# Stepwise substitutions in a minibinder against a NifU N-terminal domain protein

The target was a bacterial NIF system FeS cluster assembly NifU N-terminal domain-containing protein.

Target sequence: MDEAVIKYYRRLLREDFPNSGALDNPTIFVEAVGEKLINCGNTGNYMQLYLLVTDRRITDIKYLCACEPVANVAVEVLCSIVRGKTLDEAADLTVEPFYQSIESRDEKLRGKVLGLLELLKVGLTPYLTGVKKIS

Starting minibinder: NKRAEKLFEFAEKIIENFSGETREFFEEFLDELEEEYEEFGEDEEVIEKLLDELIKLLVYFLFNFNPKNSEFIKEFKFILLEN

In silico complex, binder last:
Amino acid sequence: MDEAVIKYYRRLLREDFPNSGALDNPTIFVEAVGEKLINCGNTGNYMQLYLLVTDRRITDIKYLCACEPVANVAVEVLCSIVRGKTLDEAADLTVEPFYQSIESRDEKLRGKVLGLLELLKVGLTPYLTGVKKIS
Amino acid sequence: NKRAEKLFEFAEKIIENFSGETREFFEEFLDELEEEYEEFGEDEEVIEKLLDELIKLLVYFLFNFNPKNSEFIKEFKFILLEN
């Protein structure tokens, strides 16, 4: 594992995982259960994203997970990147901002980031296509 | 520092319950802390920060991954109280 990813995780641990937590009455809620990208070495892994959206802008995002440490790094960075973005900007997100923020292109990190971006798109797609409307 | 040594030994024990990439990650994590402990073990401020980090990791392990391991929780509490 790239040392930069480990150092990032140590920072998150010292900061008590600042983006962790649930949001009440989320505009968008999406989860993945038992998927390889969030395997934490035991049974019962999961990843949940809670988004508040106003005027098609993500005003807040938080997560809850029982997930492996690399996925935990990825979701922390995801929350920091997408907060303040529009739904369209979040849907177009690539791996590059993650690489820049973490200062690593480790292949294990890349795999977790791609899986997490796919999870986010699953949550966003109904609102981008007009199937669901935001109040 | 006997408390630090017990916490490192306990962390190694807990990490053995993980497998694959998760175990490898935390083994590397722990190796970094051990290297810092060996290199800076006479600096009390550095040691206090390392121990705080290690305790946070262990709390995270015990209460988020394996609540069924009440024996580990008891052992952890004993180490913290033993001084």

Every structure and binding effect described here was computed, and none was measured.

## The helix 2 face and its neighbours

Step 1 combined p.Glu24Leu, p.Phe25Val, p.Glu32Gln and p.Phe65Met in the binder. Glu24 had grazed target Lys108, and Phe25 had packed against target Met1, Ile6, Tyr9, Pro69 and Val70. Glu32 had formed salt bridges with target Lys7 and Arg10, while Phe65, in helix 3, had touched target Cys40. Predicted binding was much weaker, so the starting design remained the parent sequence, the one on which the next step built. No reliable pose emerged. Valine may have been too small for the hydrophobic patch under Phe25, though no substitution was tested alone.

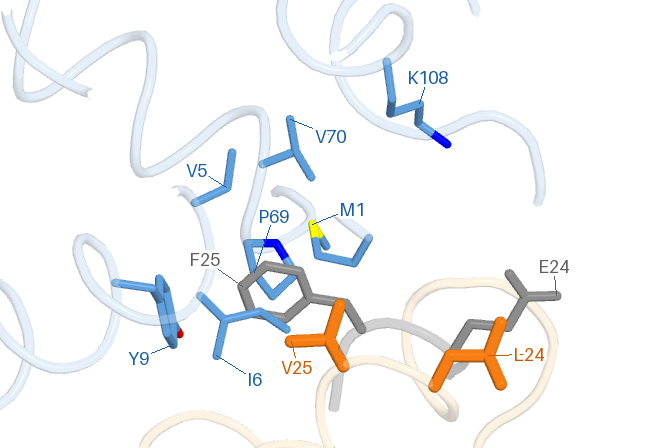
Binder p.Phe25Val and p.Glu24Leu near target Ile6, Tyr9, Pro69 and Lys108, with old side chains gray, new ones orange and target residues blue. Throughout, dashed lines are the polar contacts of just the one model drawn; the text follows the consensus of the predictions, so the two can differ.

Step 2 paired p.Leu33Ile with p.Leu57Lys. Binder Leu33 had brushed target Arg10, and Leu57 had rested on target Leu13. All told, the variant was predicted to bind far more weakly. Its placement was uncertain, but a charged lysine plausibly made a poor partner for the target's leucine.

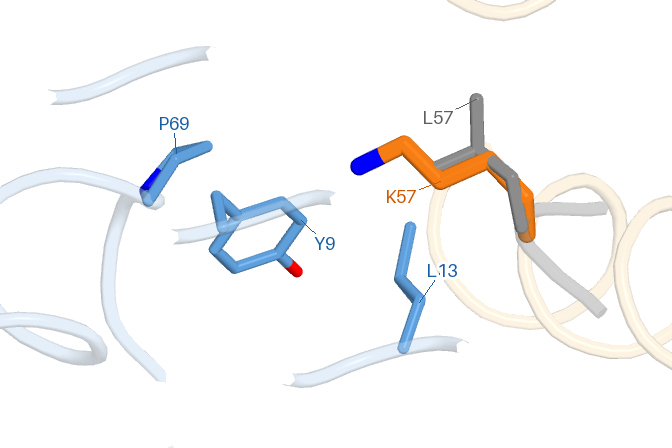
Binder p.Leu57Lys with target Tyr9, Leu13 and Pro69.

Step 3 introduced p.Glu32His, p.Glu36Pro, p.Leu57Met and p.Phe65Met. Both binder glutamates had paired with target Arg10, Glu32 also with target Lys7, while Leu57 and Phe65 had met target Leu13 and Cys40. The result was likely a much poorer binder than the parent sequence. His32 packed on target Glu3 and Ile6, Pro36 made no lasting contact, and the methionines only skimmed target Leu13 and Thr43. Besides removing a salt bridge, proline may have disrupted helix 2, since it lacks a backbone amide hydrogen.

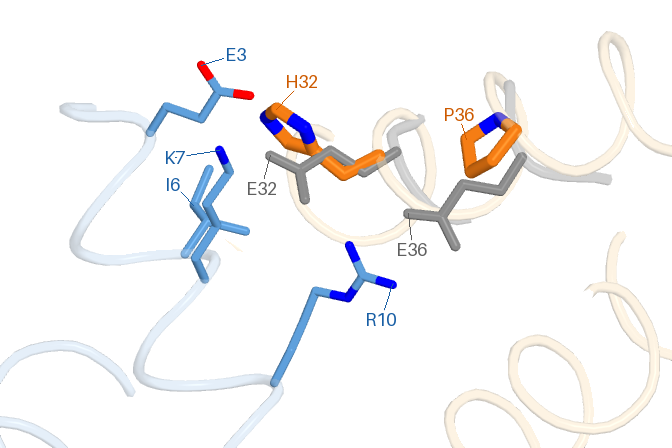
Binder p.Glu32His and p.Glu36Pro with target Glu3, Ile6, Lys7 and Arg10.

Step 4 made p.Glu21Asp and p.Phe26Arg. Binder Glu21 had lain against target Lys108, close to the like charge of target Glu68, and Phe26 had covered target Tyr9 and Pro69. Modelled binding after these substitutions was far weaker, with no dependable pose. Arginine was the likelier cause, as it put a charge where an aromatic ring had met the target's rings.

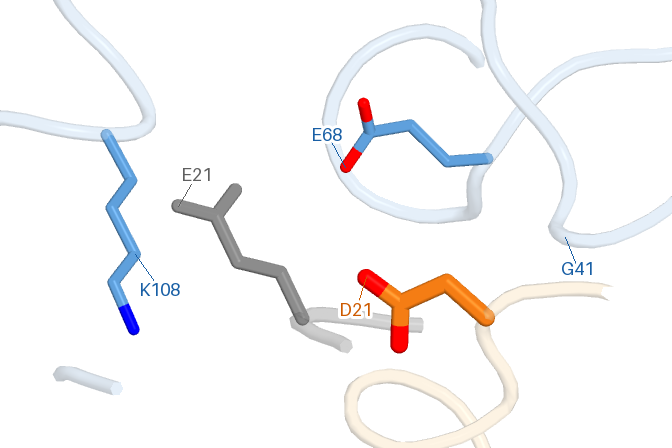
Binder p.Glu21Asp, overlaid on the parent's pose, with target Gly41, Glu68 and Lys108.

Step 5 tested p.Phe18Ala and p.Glu32Asp. Binder Phe18, in a loop, had lightly touched target Cys40 and Asn42, and Glu32 had bridged to target Lys7 and Arg10 while lying near target Glu3. Overall, the variant was expected to bind about as well as the parent sequence, which was retained. Ala18 had no steady partner, and Asp32 lost the salt bridges but stayed near Glu3. Binder Phe29 and Leu57 also slipped off target Ile6 and Leu13, respectively. The salt bridges at position 32 therefore seemed dispensable.

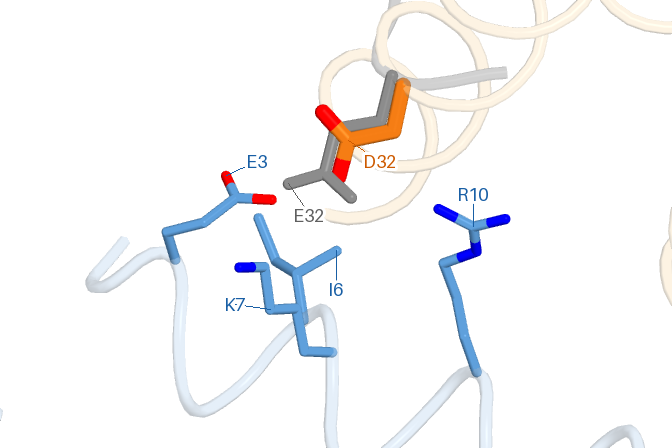
Binder p.Glu32Asp with target Glu3, Ile6, Lys7 and Arg10.

Step 6 joined p.Ser19Gln to p.Phe25Tyr. Binder Ser19 had just reached target Gly41, whereas Phe25 had filled the patch around target Ile6, Tyr9 and Pro69. This was likely a far poorer binder than the parent sequence, and it could not be placed with confidence. Tyrosine's hydroxyl may have been hard to accommodate in that nonpolar site, although Gln19 could also have contributed.

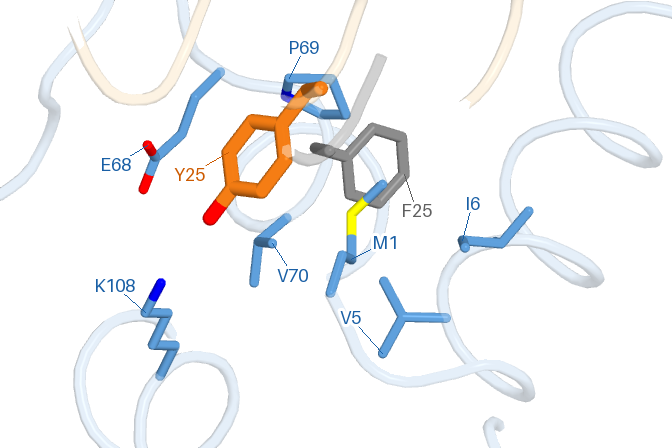
Binder p.Phe25Tyr with target Met1, Val5, Ile6, Pro69 and Val70.

## The edge by target Glu68 and Lys108

Step 7 combined p.Glu21Asp and p.Glu28Asp. Binder Glu21 had touched target Lys108 while sitting near target Glu68, and Glu28 had packed on target Ile6. Predicted binding was stronger, and the variant became the parent sequence. Asp21 formed a salt bridge with Lys108, and Asp28 kept the Ile6 contact while hydrogen bonding to the backbone of target Met1, although binder Thr22 left target Pro69. The shorter side chains apparently positioned their carboxylates better. This also pointed to Arg26 as the problem in step 4.

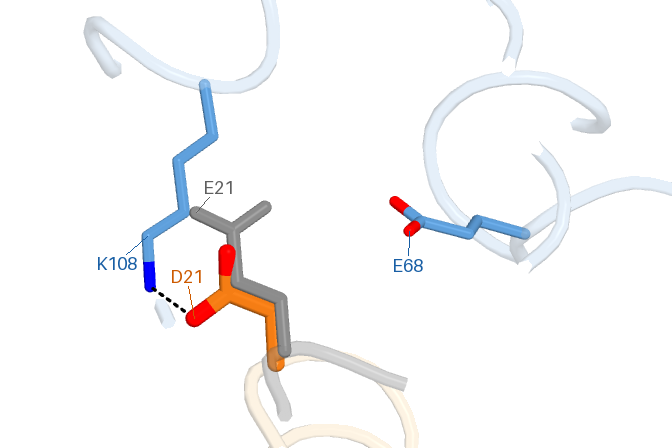
Binder p.Glu21Asp with target Glu68 and Lys108.

Step 8 applied p.Asp21Glu and p.Glu36Asp. Binder Asp21 had been paired with target Lys108, and Glu36 with target Arg10. On balance, the variant was computed to bind more weakly. Glu21 lost the salt bridge and again lay near target Glu68, Asp36 kept its bridge, and binder Tyr60 came off target Phe17. This fitted a preference for aspartate at position 21, though Asp36 may have shared the cost.

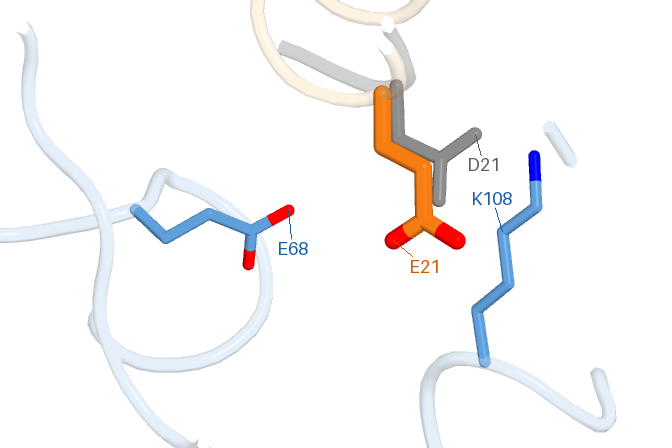
Binder p.Asp21Glu with target Glu68 and Lys108.

## Aromatic positions and the residues around them

Step 9 brought in p.Glu32Ile and p.Tyr60Gln. Binder Glu32 had formed a salt bridge with target Arg10, while Tyr60 had packed on target Phe17 and hydrogen bonded to target Asn72. The product was likely a better binder and replaced the parent sequence. Ile32 packed on target Ile6, and Gln60 kept only the Phe17 contact. Binder Thr22 regained target Pro69 and Phe65 reached target Glu68 and Pro69, while Asp28 lost its hydrogen bond. Added nonpolar packing may have outweighed the lost polar interactions.

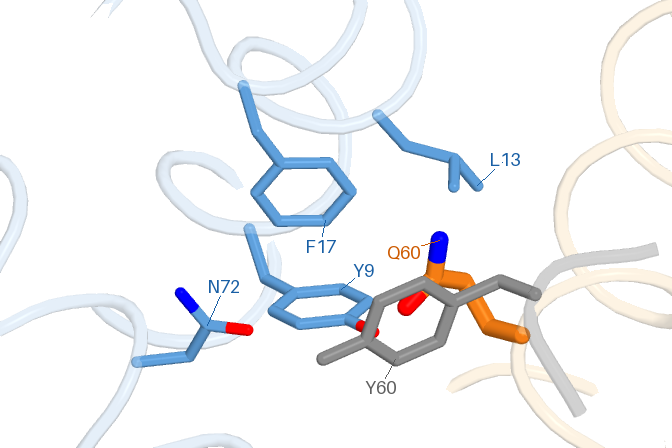
Binder p.Tyr60Gln with target Tyr9, Leu13, Phe17 and Asn72.

Step 10 comprised p.Lys2Arg, p.Phe29Val, p.Phe65Tyr and p.Glu71Asp. Binder Lys2 and Glu71 had made no steady target contact. Phe29 had packed on target Ile6, Tyr9, Arg10 and Leu13, and Phe65 on target Cys40, Glu68 and Pro69. Modelled binding was stronger, and all four substitutions entered the parent sequence. Tyr65 packed on target Cys67 and Pro69 and hydrogen bonded to the Cys67 backbone, while binder Asp28 recovered its bond to target Met1. Arg2 and Asp71 stayed out of contact, Val29 only grazed target Ile6 and Arg10, and binder Phe25 left target Val5. The hydrogen bonds may have helped, but the contacts did not explain why losing the Phe29 ring was tolerated.

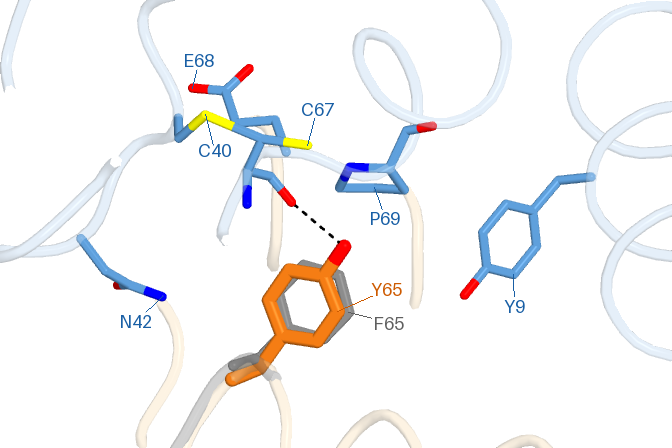
Binder p.Phe65Tyr with target Cys40, Cys67, Glu68 and Pro69.

Step 11 tested p.Phe26Trp, p.Asp28Ala, p.Lys56Phe and p.Tyr65Asn. Binder Phe26 had covered target Tyr9 and Pro69, and Asp28 and Tyr65 had bonded to the target backbone at Met1 and Cys67. Lys56 had packed on target Leu13, bonded to the backbone of target Arg14 and paired with target Asp16. All told, the variant was predicted to bind more weakly. Trp26 kept its packing and added a hydrogen bond to Tyr9, but Ala28 merely brushed target Ile6, Phe56 retained only Leu13, and Asn65 lost contact. The missing polar anchors probably outweighed the gains.

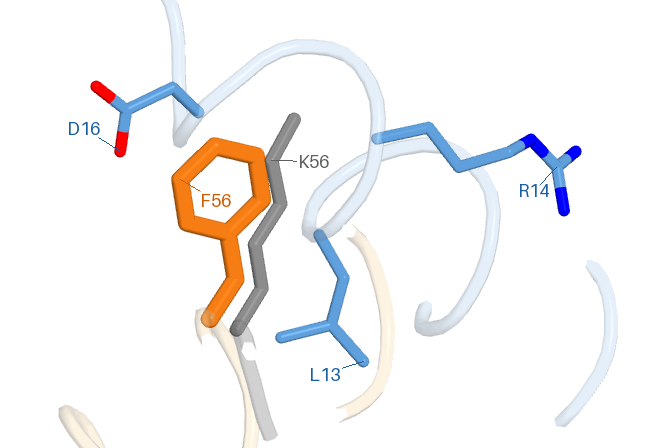
Binder p.Lys56Phe with target Leu13, Arg14 and Asp16.

## Along the target's first helix

Step 12 made p.Asp28Asn, p.Glu36Gln, p.Glu53Asp and p.Lys56Tyr. Binder Asp28 had engaged target Met1 and Ile6, Glu36 target Arg10, and Lys56 target Leu13, Arg14 and Asp16. Glu53 had both packed against and formed salt bridges with target Arg10 and Arg14. This was likely a much poorer binder than the parent sequence, and no trustworthy pose was found. Removing charges while shortening the acid at position 53 may have dismantled the salt bridge network.

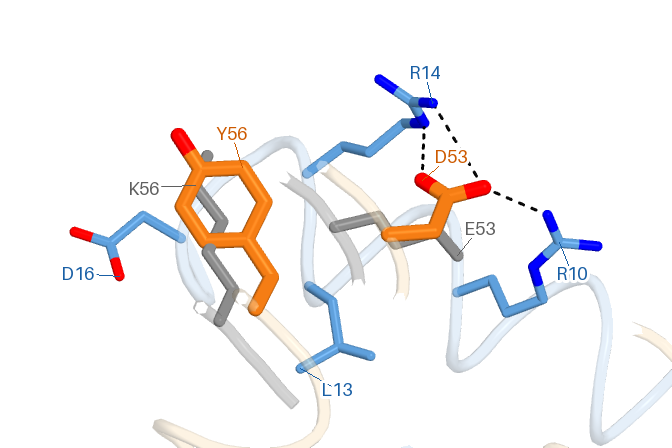
Binder p.Glu53Asp and p.Lys56Tyr with target Arg10, Leu13, Arg14 and Asp16.

Step 13 paired p.Glu36Ala with p.Glu53Ile. Both binder glutamates had bridged to target Arg10, and Glu53 also to target Arg14. Computed binding afterwards was far weaker, without a credible pose. The two arginines had presumably been left without acidic partners.

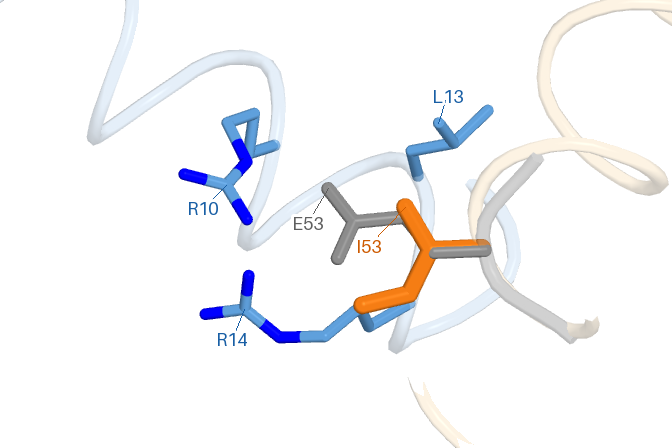
Binder p.Glu53Ile, overlaid on the parent's pose, with target Arg10, Leu13 and Arg14.

Step 14 introduced p.Val29Trp, p.Glu53Trp, p.Leu57Lys and p.Gln60Ile. Binder Val29 had grazed target Ile6 and Arg10, Glu53 had held target Arg10 and Arg14, and Leu57 and Gln60 had rested on target Leu13 and Phe17. Overall, the variant was expected to bind much more weakly. Its pose was unresolved, but bulky tryptophans, a lost acid and a lysine facing Leu13 were all plausible causes.

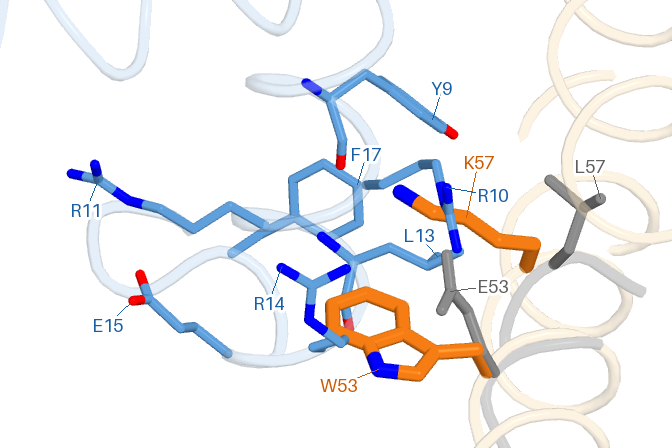
Binder p.Glu53Trp and p.Leu57Lys, overlaid on the parent's pose, with target Arg10, Leu13, Arg14 and Phe17.

Step 15 combined p.Phe25Lys and p.Glu53Ser. Binder Phe25 had occupied the target's hydrophobic patch, and Glu53 had paired with target Arg10 and Arg14. The outcome was likely a far poorer binder than the parent sequence, with no convincing placement. Either change could have sufficed, since lysine brought charge to a nonpolar site and serine could not form salt bridges.

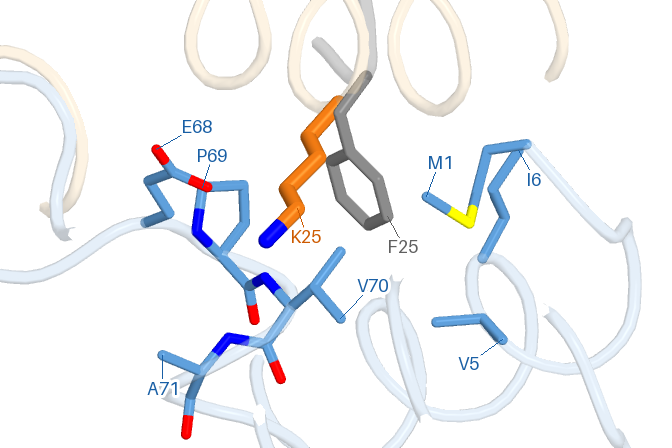
Binder p.Phe25Lys, overlaid on the parent's pose, with target Met1, Ile6, Pro69 and Val70.

Step 16 applied p.Asp28Leu, p.Ile32Lys, p.Glu36Ser and p.Leu57Phe. Binder Asp28 and Ile32 had packed on target Ile6, with Asp28 also bonded to target Met1. Glu36 had paired with target Arg10, and Leu57 had touched target Leu13. Predicted binding was much weaker. Leu28 kept Ile6, Lys32 bridged to target Glu3 and lay against Arg10, and Phe57 covered target Tyr9 and Leu13. However, the Met1 bond vanished, Ser36 scarcely reached Arg10, and binder Glu24 lost a salt bridge to target Lys108. The new contacts apparently could not replace these interactions.

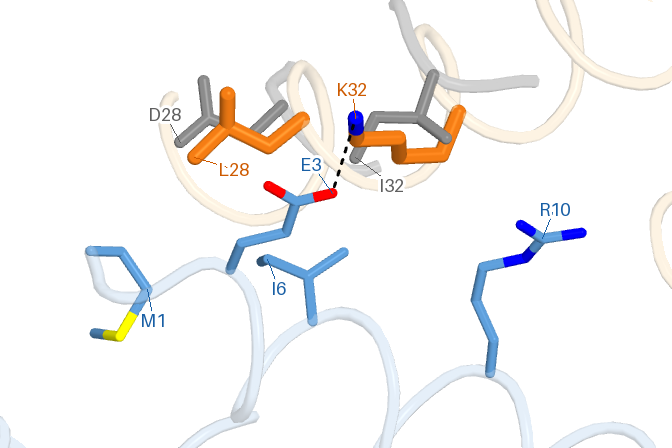
Binder p.Ile32Lys and p.Asp28Leu with target Met1, Glu3, Ile6 and Arg10.

Step 17 tested p.Leu33Ile, p.Lys56Arg, p.Val59Asn and p.Gln60Arg. Binder Leu33 had brushed target Arg10, Lys56 had engaged target Leu13, Arg14 and Asp16, Val59 had lacked a steady partner, and Gln60 had touched target Phe17. All told, the variant was modelled to bind far more weakly. Ile33 and Asn59 changed little in their contacts. Arg56 bonded to the backbone of Leu13 and Arg14 but lost Asp16, while Arg60 added a hydrogen bond to target Asn72. Binder Glu24, Ile32 and Tyr65 lost their respective links to target Lys108, Ile6 and Pro69, suggesting that the larger arginines had shifted the fit.

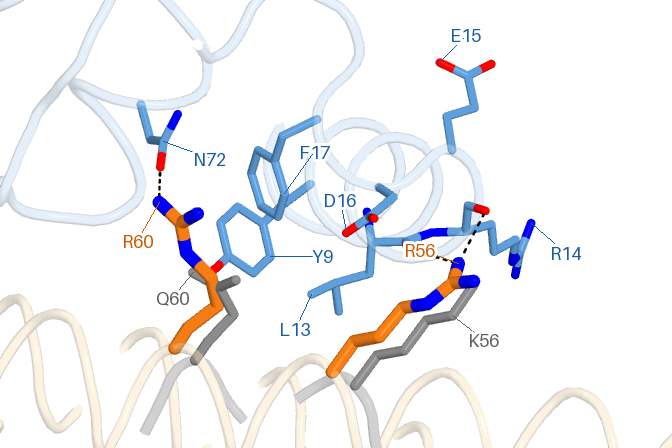
Binder p.Lys56Arg and p.Gln60Arg with target Leu13, Arg14, Asp16, Phe17 and Asn72.

## What the target wanted from a binder

The best design came from step 10 and also carried the substitutions of steps 7 and 9. It was predicted to bind far better than the starting design, with a confidently modelled interface.

Best sequence: NRRAEKLFEFAEKIIENFSGDTREFFEDVLDILEEEYEEFGEDEEVIEKLLDELIKLLVQFLFNYNPKNSDFIKEFKFILLEN

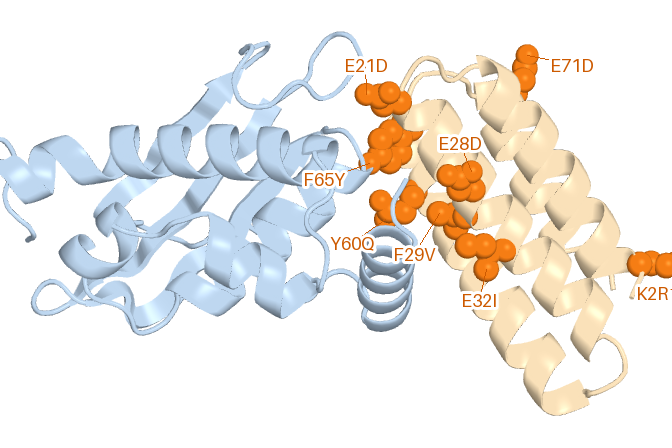
The whole final complex, with the target pale blue, the binder pale orange and side chains differing from the start shown as orange spheres.

The predictions favored a nonpolar centre, with binder Phe25 and Phe26 over target Tyr9 and Pro69, Ile32 on target Ile6, and Leu57 on target Leu13. Around it they favored charges of matching reach: binder Glu36 and Glu53 for the target's Arg10 and Arg14 pair, Lys56 for target Asp16, and Asp21 and Glu24 for target Lys108. Binder Asp28 and Tyr65 supplied hydrogen bonds to the target backbone, while smaller residues were accepted at positions 29 and 60.

The predictions disfavored variants that put charge at binder positions 25, 26 or 57, placed proline in helix 2, or replaced Phe25, Glu36, Glu53 or Lys56, even with similar residues. Because substitutions always came in groups, these preferences remained inferences, best supported where a position was changed repeatedly with the same result.